# Nanobody design against an Aquibacillus DUF1428 family protein

The target is a DUF1428 family protein from Aquibacillus, possibly a single domain of it. The binder is a 125-residue nanobody.

Target sequence: MYTNLYFYLVSSETIDEFMELRHQISDIMLAYGTLEDRVYTTVTEKDSDLHKRFFTILNAEPDEQIILRQTVYRNFSHYVEICEQTKEDDTMKTLTNSVNQLVHGTKMVSASFLCE

Starting nanobody: DVQLVESGGGLVQPGGSLRLSCAASGRTDSINAMGWFRQAPGKAREFVVAITTNGITRDAVSLEGRFTISRDNAKNTVYLQINSLRPEDTAVYYCASSVLFDLLAMEQGVAIDYWGQGTLVTVSS

Modelled complex:
């Protein structure tokens, strides 16, 4: 399986709107055949040393939350197919544009992974 | 349709700098990411750097931060600043654009919509 992880740094002021838009995008991705598209919030236990180091490594501001998005495809070809199909979807374009206006320029990291 | 026109390539000495430009024209309101790839003689095309319209950037870590992208949204133009040029940077540099806000996909060459014709950078003493 081919997996993409995205970490977003989102201000606490905008996080509810961000999550709502991300859930709508996830529903569309699943409808096109993505195996998984899930969005996760951090656990709210802010006193954890592990959370503090994670926020520090990602250079999060005090008012920011870390959101994880996981997408899963059968393989790289399936990933390519879904990207090519969804880029033409007008609702996806509108939602993606709205989400990206909520995220600051250097406030996202991402990578691809294989399940072996 | 979108057209991408690169400029600024040429011959430079090792240790020099160049600034490449890529101007987008046509239906540019559909462009959500632009970036640079390069292809050295006898090698596969490789990702260099990319930027989204909202300023998110991603670069190839192997290039040691010597390549910096910037965007002028009013001109629909991205710039590639190349510093501390080395002979192994000799390549044809290509501009690329995508409708996706996904620089991970762009780095992988996934869902690239348009390519420029390329501009040659030659680094030799």
């Amino acid at each position: 399986m081919y997996t993409n992880l995205y970490f977003y740094l989102v201000s606490s002021e905008t996080i509810d709107e961000f999550m709502e838009l991300r859930h709508q995008i996830s529903d569309i991705m699943l409808a096109y055949g993505t195996l998984e598209d899930r969005v996760y919030t951090t656990v709210t236990e802010k006193d954890s040393d592990l959370h503090k180091r994670f926020f520090t490594i990602l250079n999060a501001e005090p008012d920011e939350q870390i959101i994880l998005r996981q997408t899963v495809y059968r393989n790289f070809s399936h990933y390519v197919e879904i990207c090519e199909q969804t880029k033409e979807d007008d609702t996806m374009k509108t939602l993606t544009n709205s989400v990206n206006q909520l995220v600051h320029g250097t406030k996202m990291v991402s990578a691809s992974f294989l399940c072996e | 349709d979108v057209q991408l026109v690169e400029s600024g390539g040429g011959l430079v000495q090792p240790g020099g700098s160049l600034r490449l430009s890529c101007a987008a024209s046509g239906r540019t309101d559909s462009i959500n990411a632009m970036g640079w790839f390069r292809q050295a003689p006898g090698k596969a095309r490789e990702f260099v750097v990319a930027i989204t319209t909202n300023g998110i950037t991603r670069d190839a870590v192997s290039l040691e931060g010597r390549f910096t992208i910037s965007r002028d949204n009013a001109k629909n133009t991205v710039y590639l600043q190349i510093n501390s040029l080395r002979p192994e940077d000799t390549a044809v540099y290509y501009c690329a654009s995508s409708v996706l806000f996904d620089l991970l996909a762009m780095e992988q060459g996934v869902a690239i919509d348009y390519w420029g014709q390329g501009t040659l950078v030659t680094v030799s003493s």

Numbering is sequential along each chain and follows no antibody scheme. The target site combines helical residues between F76 and N100, strand residues Y2, N4, Y6 and S110–S112, and the V103–T106 loop.

All structures and binding outcomes here are computed, not measured. Each step makes substitutions in the reference, the best design so far, and is compared with it.

## Step 1: G55V/D113Y

Binder G55 in CDR2 grazes target G105, while D113 in CDR3 forms a salt bridge with target K87. In mutant G55V/D113Y, predicted binding is greatly diminished. No reliable pose emerges. Losing the charge pair or crowding the target loop could each be responsible.

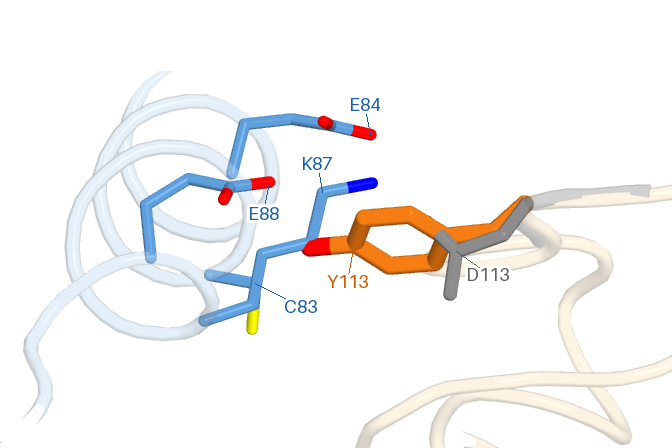
D113Y overlaid on the reference pose near target E84, K87 and E88, with the old side chain gray, the new one orange and target residues blue. Each close-up shows one of several predicted models, with close polar atoms joined by dashes; the text goes by what most predictions agree on, which may be fewer bonds.

## Step 2: F101W

Binder F101 in CDR3 rests against target T96 and N100. Incorporating F101W is predicted to boost affinity, and this becomes the reference. Tryptophan keeps both contacts and adds target V99, while binder T53 gains a hydrogen bond to target N100. The larger ring probably covers this helix face more fully.

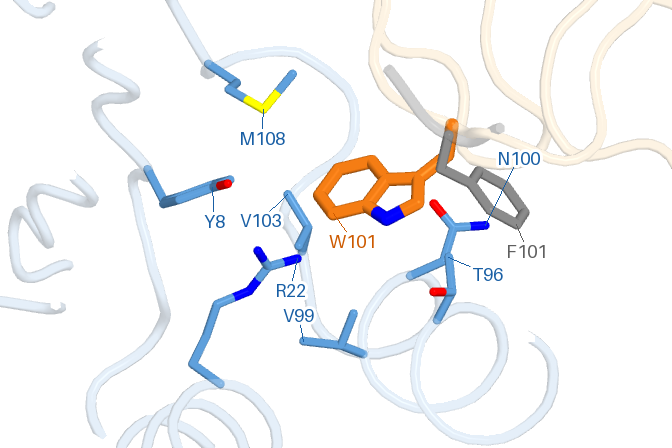
F101W beside target T96, V99 and N100.

## Step 3: L104G

Binder L104 in CDR3 lies across target strand residues N4, Y6, S110 and A111. Computed affinity for L104G is sharply down. The model finds no convincing pose. Glycine removes the whole side chain and loosens the backbone, suggesting that leucine anchors the loop on the strands.

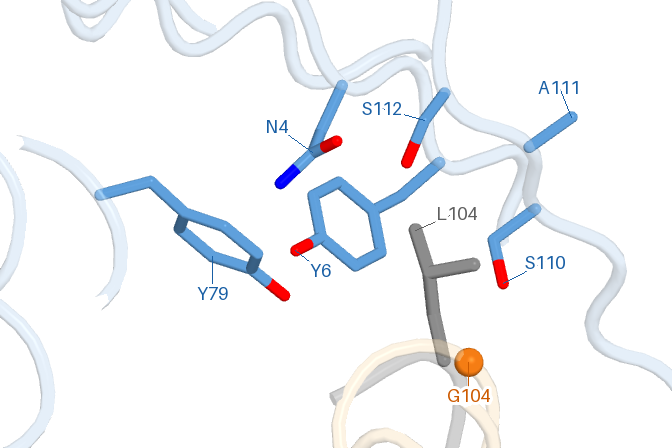
L104G overlaid on the reference pose near target N4, Y6, S110 and A111.

## Step 4: V99Y/L100I

In CDR3, binder V99 touches target K87, and L100 touches target C83 and K87. Mutant V99Y/L100I shows much weaker predicted binding. Tyrosine hydrogen-bonds to target T86 and the K87 backbone and lies against K87 and K93, while isoleucine only brushes target T96. The bulky ring may displace its neighbor, though the two effects are not separated.

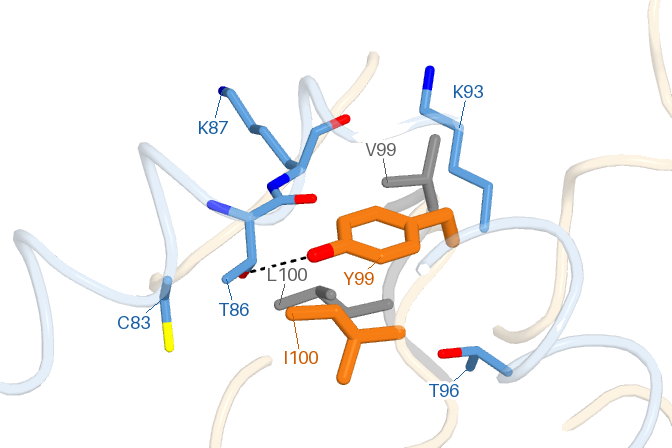
V99Y/L100I among target C83, T86, K87, K93 and T96.

## Step 5: R58K/D113T

Binder R58 in CDR2 hydrogen-bonds to target S110, including its backbone, and D113 pairs with target K87. Incorporating R58K/D113T is expected to reduce affinity greatly. The complex has no dependable pose. Lysine keeps the charge but lacks arginine's spread of hydrogen-bond donors, and threonine cannot form a salt bridge, so either may contribute.

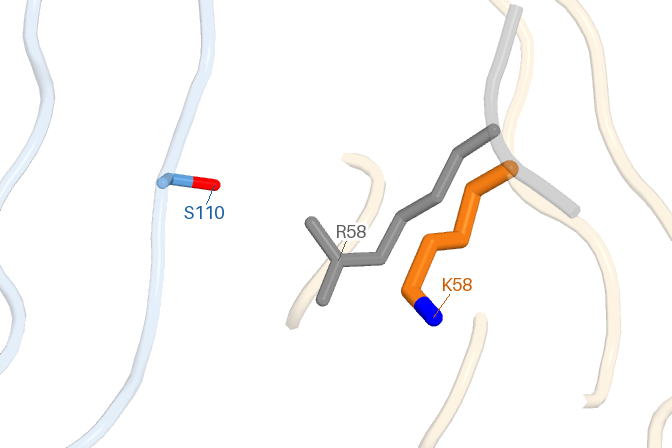
R58K next to target S110.

## Step 6: D113N

This substitution changes only binder D113, the partner of target K87. Predicted affinity for D113N drops steeply, with no trustworthy pose. Asparagine is nearly the same size as aspartate but neutral, which points to the negative charge as the important feature.

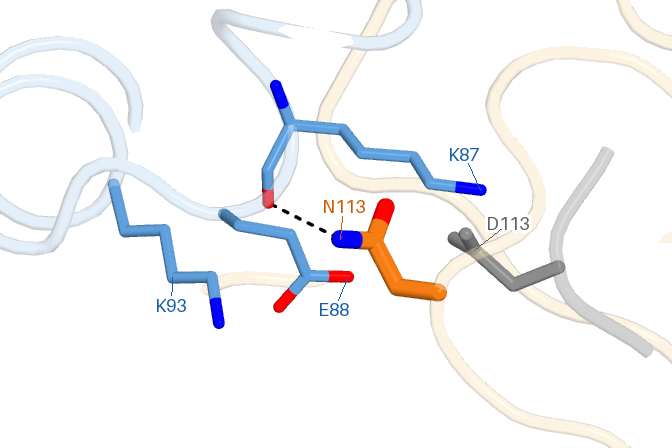
D113N near target K87, E88 and K93.

## Step 7: I56V/L100I

Binder I56 in CDR2 lightly touches target T106 and M108, and L100 sits against target C83 and K87. In mutant I56V/L100I, predicted binding is greatly enhanced. Both substitutions join F101W in the new reference.

Valine only grazes target T106, and isoleucine keeps K87. Binder N32 and W101 gain hydrogen bonds to target N97, against which W101 now also packs. Binder T53 loses its bond to target N100, and N54 its packing there. The gain may come from a subtle reseating of the loops, and neither substitution can be credited alone.

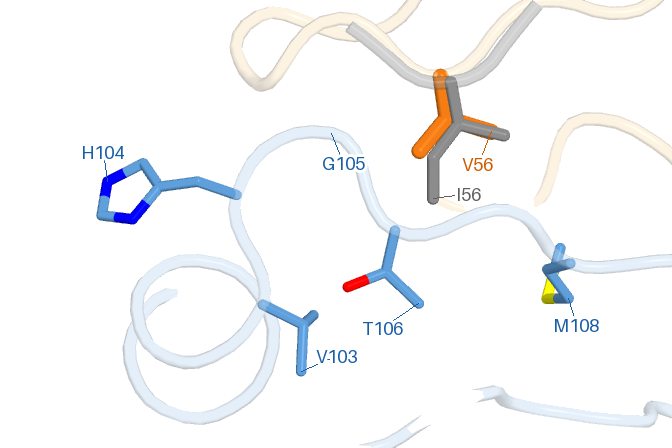
I56V beside target G105, T106 and M108.

## Step 8: V99Q

Binder V99 rests on target K87. Incorporating V99Q is predicted to reduce affinity. Glutamine hydrogen-bonds to target E88 and K93, but binder N32 and W101 lose their bonds to target N97, and binder N54 loses its bond to the target V103 backbone. As with tyrosine in step 4, a longer side chain finds polar partners, apparently at the expense of the surrounding fit.

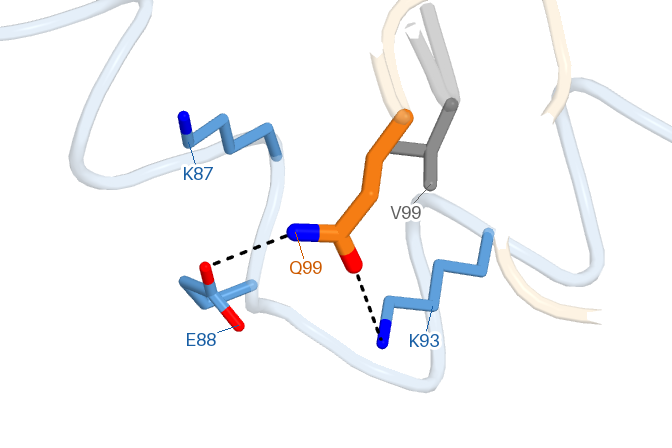
V99Q with target K87, E88 and K93.

## Step 9: A105V/D113Y

Binder A105 in CDR3 makes marginal contact with target Y79. Binder D113 bridges to target K87 and also sits near the like-charged E88. Computed affinity for A105V/D113Y falls heavily, and no pose is credible. Given step 6, the lost charge could suffice, leaving valine's effect unknown.

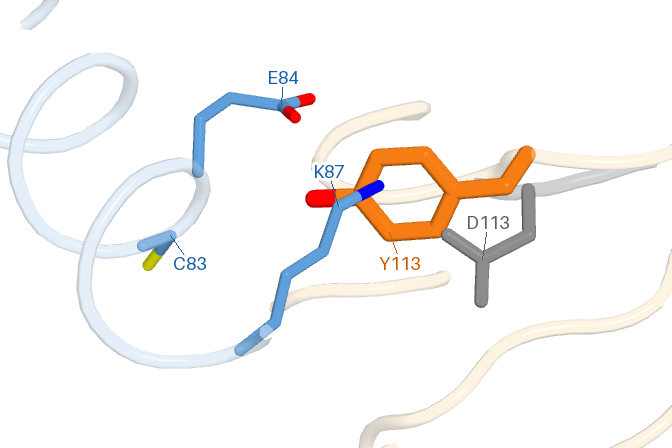
D113Y overlaid on the reference pose near target C83, E84 and K87.

## Step 10: A111P

Binder A111 in CDR3 hydrogen-bonds through its backbone to target E84. Mutant A111P has greatly diminished predicted binding and no well-defined pose. Proline lacks an amide hydrogen and restricts the backbone, so it probably breaks this bond or distorts the loop.

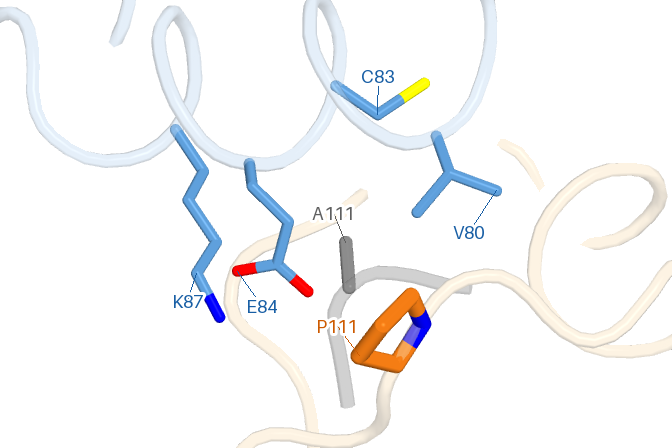
A111P overlaid on the reference pose near target V80, C83, E84 and K87.

## Step 11: N54Y/A111R

Binder N54 in CDR2 hydrogen-bonds to the backbones of target N100, V103 and G105, the last through its own backbone. Binder A111 bonds to target E84. Incorporating N54Y/A111R is expected to cut affinity sharply. No reliable placement is found. Tyrosine is unlikely to reproduce asparagine's compact bonding, and arginine may crowd the helix, but their shares are unknown.

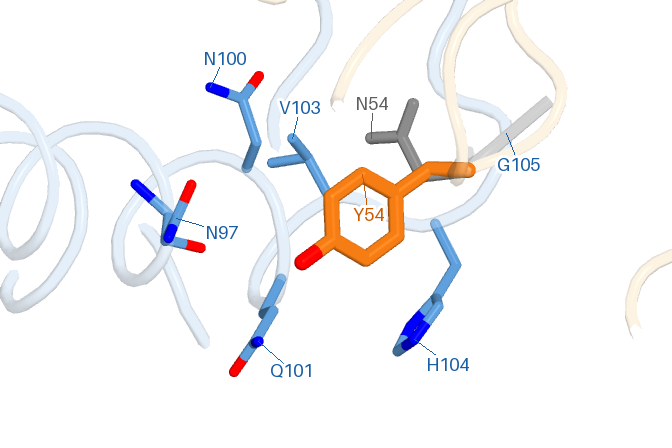
N54Y overlaid on the reference pose near target N100, V103 and G105.

## Step 12: W101F

Binder W101 covers target T96, N97 and N100 and hydrogen-bonds to N97. Predicted affinity for the reversion W101F is far lower. Phenylalanine touches the same three residues but cannot make the hydrogen bond, and binder N32 also loses its bond to N97. Binder N54 regains packing on target N100. Together with step 2, this suggests that both the indole's size and its NH are useful.

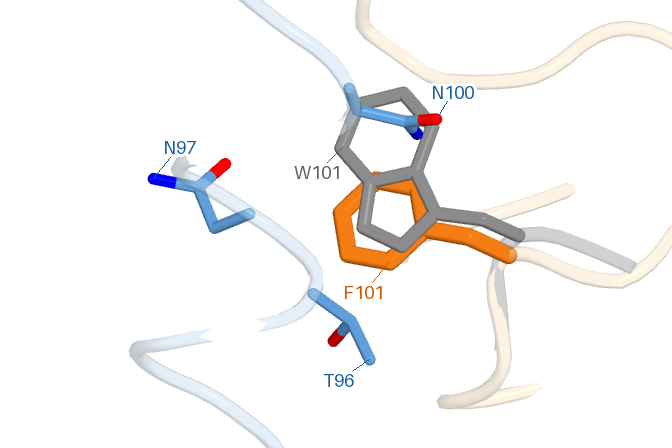
W101F against target T96, N97 and N100.

## Step 13: W101H/Q108M

Binder W101 lies on the target helix around N97. Binder Q108 in CDR3 hydrogen-bonds to target Y2, Y79 and S112 and packs against F76 and Y79. In mutant W101H/Q108M, modelled binding is much diminished, and the pose is unresolved. Histidine offers less surface and methionine lacks glutamine's amide, so two contact patches may weaken at once.

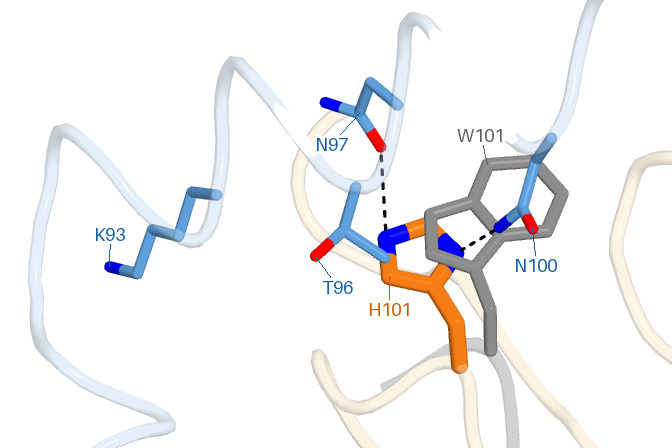
W101H near target T96, N97 and N100.

## Step 14: R58H/D113P

Binder R58 bonds to target S110, and D113 to target K87. Incorporating R58H/D113P is predicted to lower affinity substantially. Histidine makes no persistent contact, and proline only skims target E88. Binder V99 and A111 gain packing, but W101 loses target N97 and N100. Removing two polar anchors probably lets the nanobody shift.

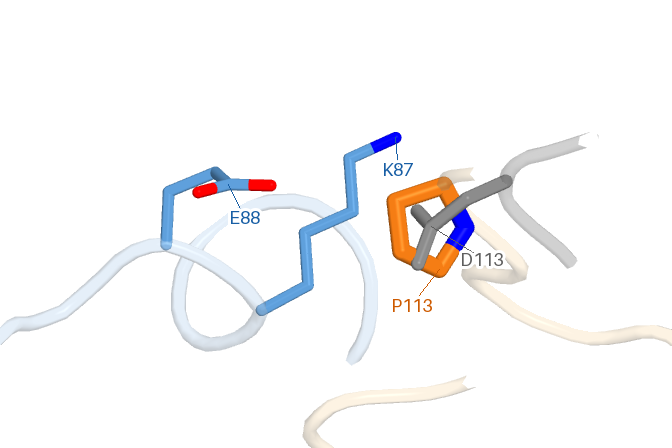
D113P near target K87 and E88.

## Step 15: R58E/I100R

Binder R58 engages target S110, and I100 leans on target K87. Computed affinity for R58E/I100R is far down. Glutamate finds no lasting partner. The new arginine touches target C83 and bonds to T86, but approaches the positive target R69. Binder N32 and T53 bond to target N100, while both bonds to N97 disappear. Charge repulsion and the lost S110 bonds are both plausible causes.

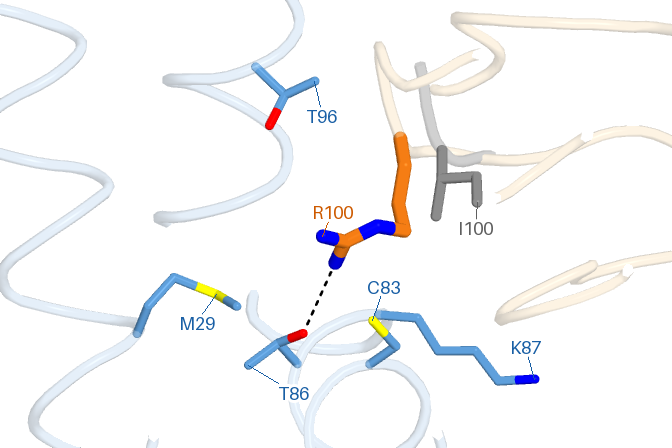
I100R among target C83, T86 and K87.

## Step 16: D102M/L104D

Binder D102 in CDR3 hydrogen-bonds to and packs against target Y6, and L104 covers the adjoining strand surface. Mutant D102M/L104D shows a large loss of predicted binding, with no convincing pose. Methionine likely forfeits the hydrogen bond, while aspartate puts a charge where leucine packed. Either could be costly.

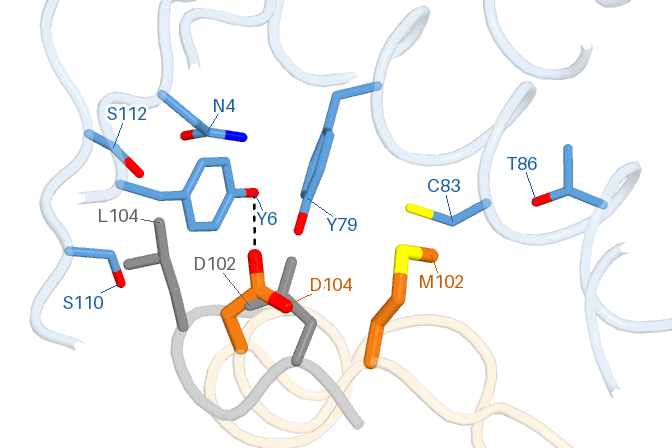
D102M/L104D near target N4, Y6, S110 and S112.

## Step 17: N32E

Binder N32 in CDR1 hydrogen-bonds to target N97. Incorporating N32E is expected to weaken affinity severely. Glutamate holds no stable contact. Binder W101 loses target T96 and its bond to N97 while picking up M108, and binder N54 loses its bond to target V103. The longer, charged side chain seems to unsettle the network around N97.

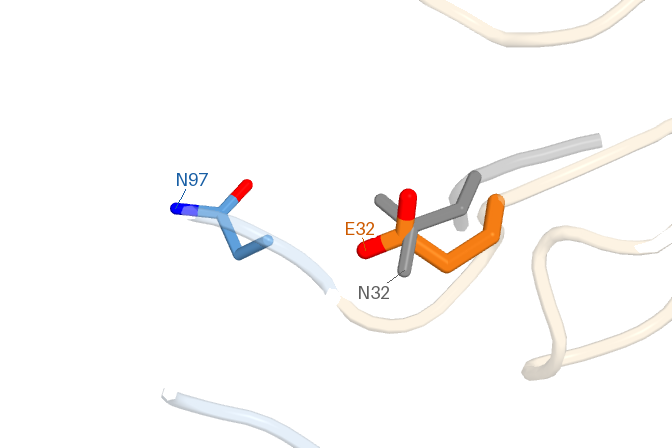
N32E near target N97.

## Step 18: L104Q

Binder L104 packs against target N4, Y6, S110 and A111. Predicted affinity for L104Q declines steeply. Glutamine hydrogen-bonds to target N4, S110, S112 and the A111 backbone but no longer packs on N4 or Y6. Binder Q108 loses its bond to target S112 and its packing on Y79. In line with the glycine and aspartate variants, this spot appears to need nonpolar bulk, which extra hydrogen bonds do not replace.

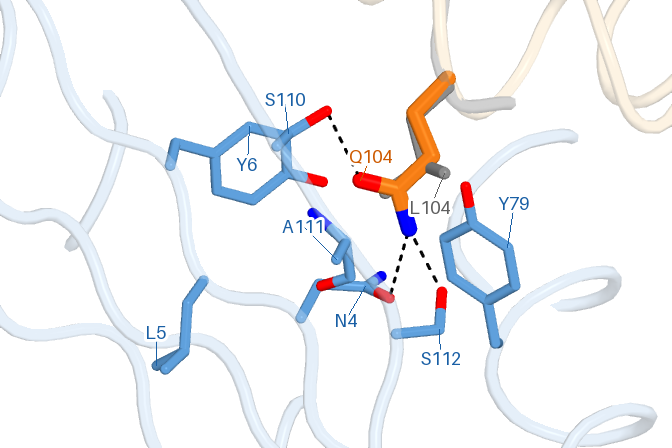
L104Q among target N4, Y6, S110, A111 and S112.

## The resulting design

The best design is I56V/L100I/F101W, from step 7. It has a confidently modelled interface and is predicted to bind far better than the starting nanobody.

Final nanobody: DVQLVESGGGLVQPGGSLRLSCAASGRTDSINAMGWFRQAPGKAREFVVAITTNGVTRDAVSLEGRFTISRDNAKNTVYLQINSLRPEDTAVYYCASSVIWDLLAMEQGVAIDYWGQGTLVTVSS

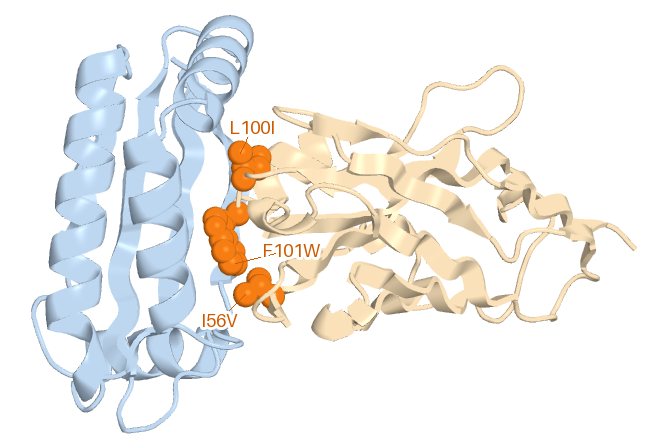
The final complex, with the target pale blue, the binder pale orange and side chains that differ from the start as orange spheres.

## What this target wants from a binder

The predictions favor a CDR3 that spans helices and strands, with tryptophan at 101 against target T96, N97 and N100, leucine at 104 on the strands, and a negative charge at 113 facing target K87. They also favor a neutral asparagine at binder 32 for target N97, a compact valine at 99, and a backbone at 111 free to bond to target E84. Single substitutions support each of these preferences.

Binder V56 and I100 are favored as a pair. Binder N54, R58, D102 and Q108 supply hydrogen bonds that look worth keeping, although each changes only alongside another substitution. Binder V110, against target F76, V80 and C83, is untested.

The predictions argue against neutralizing binder 113, shrinking 101, placing proline at 111, or trading the nonpolar packing at 99 and 104 for new hydrogen bonds.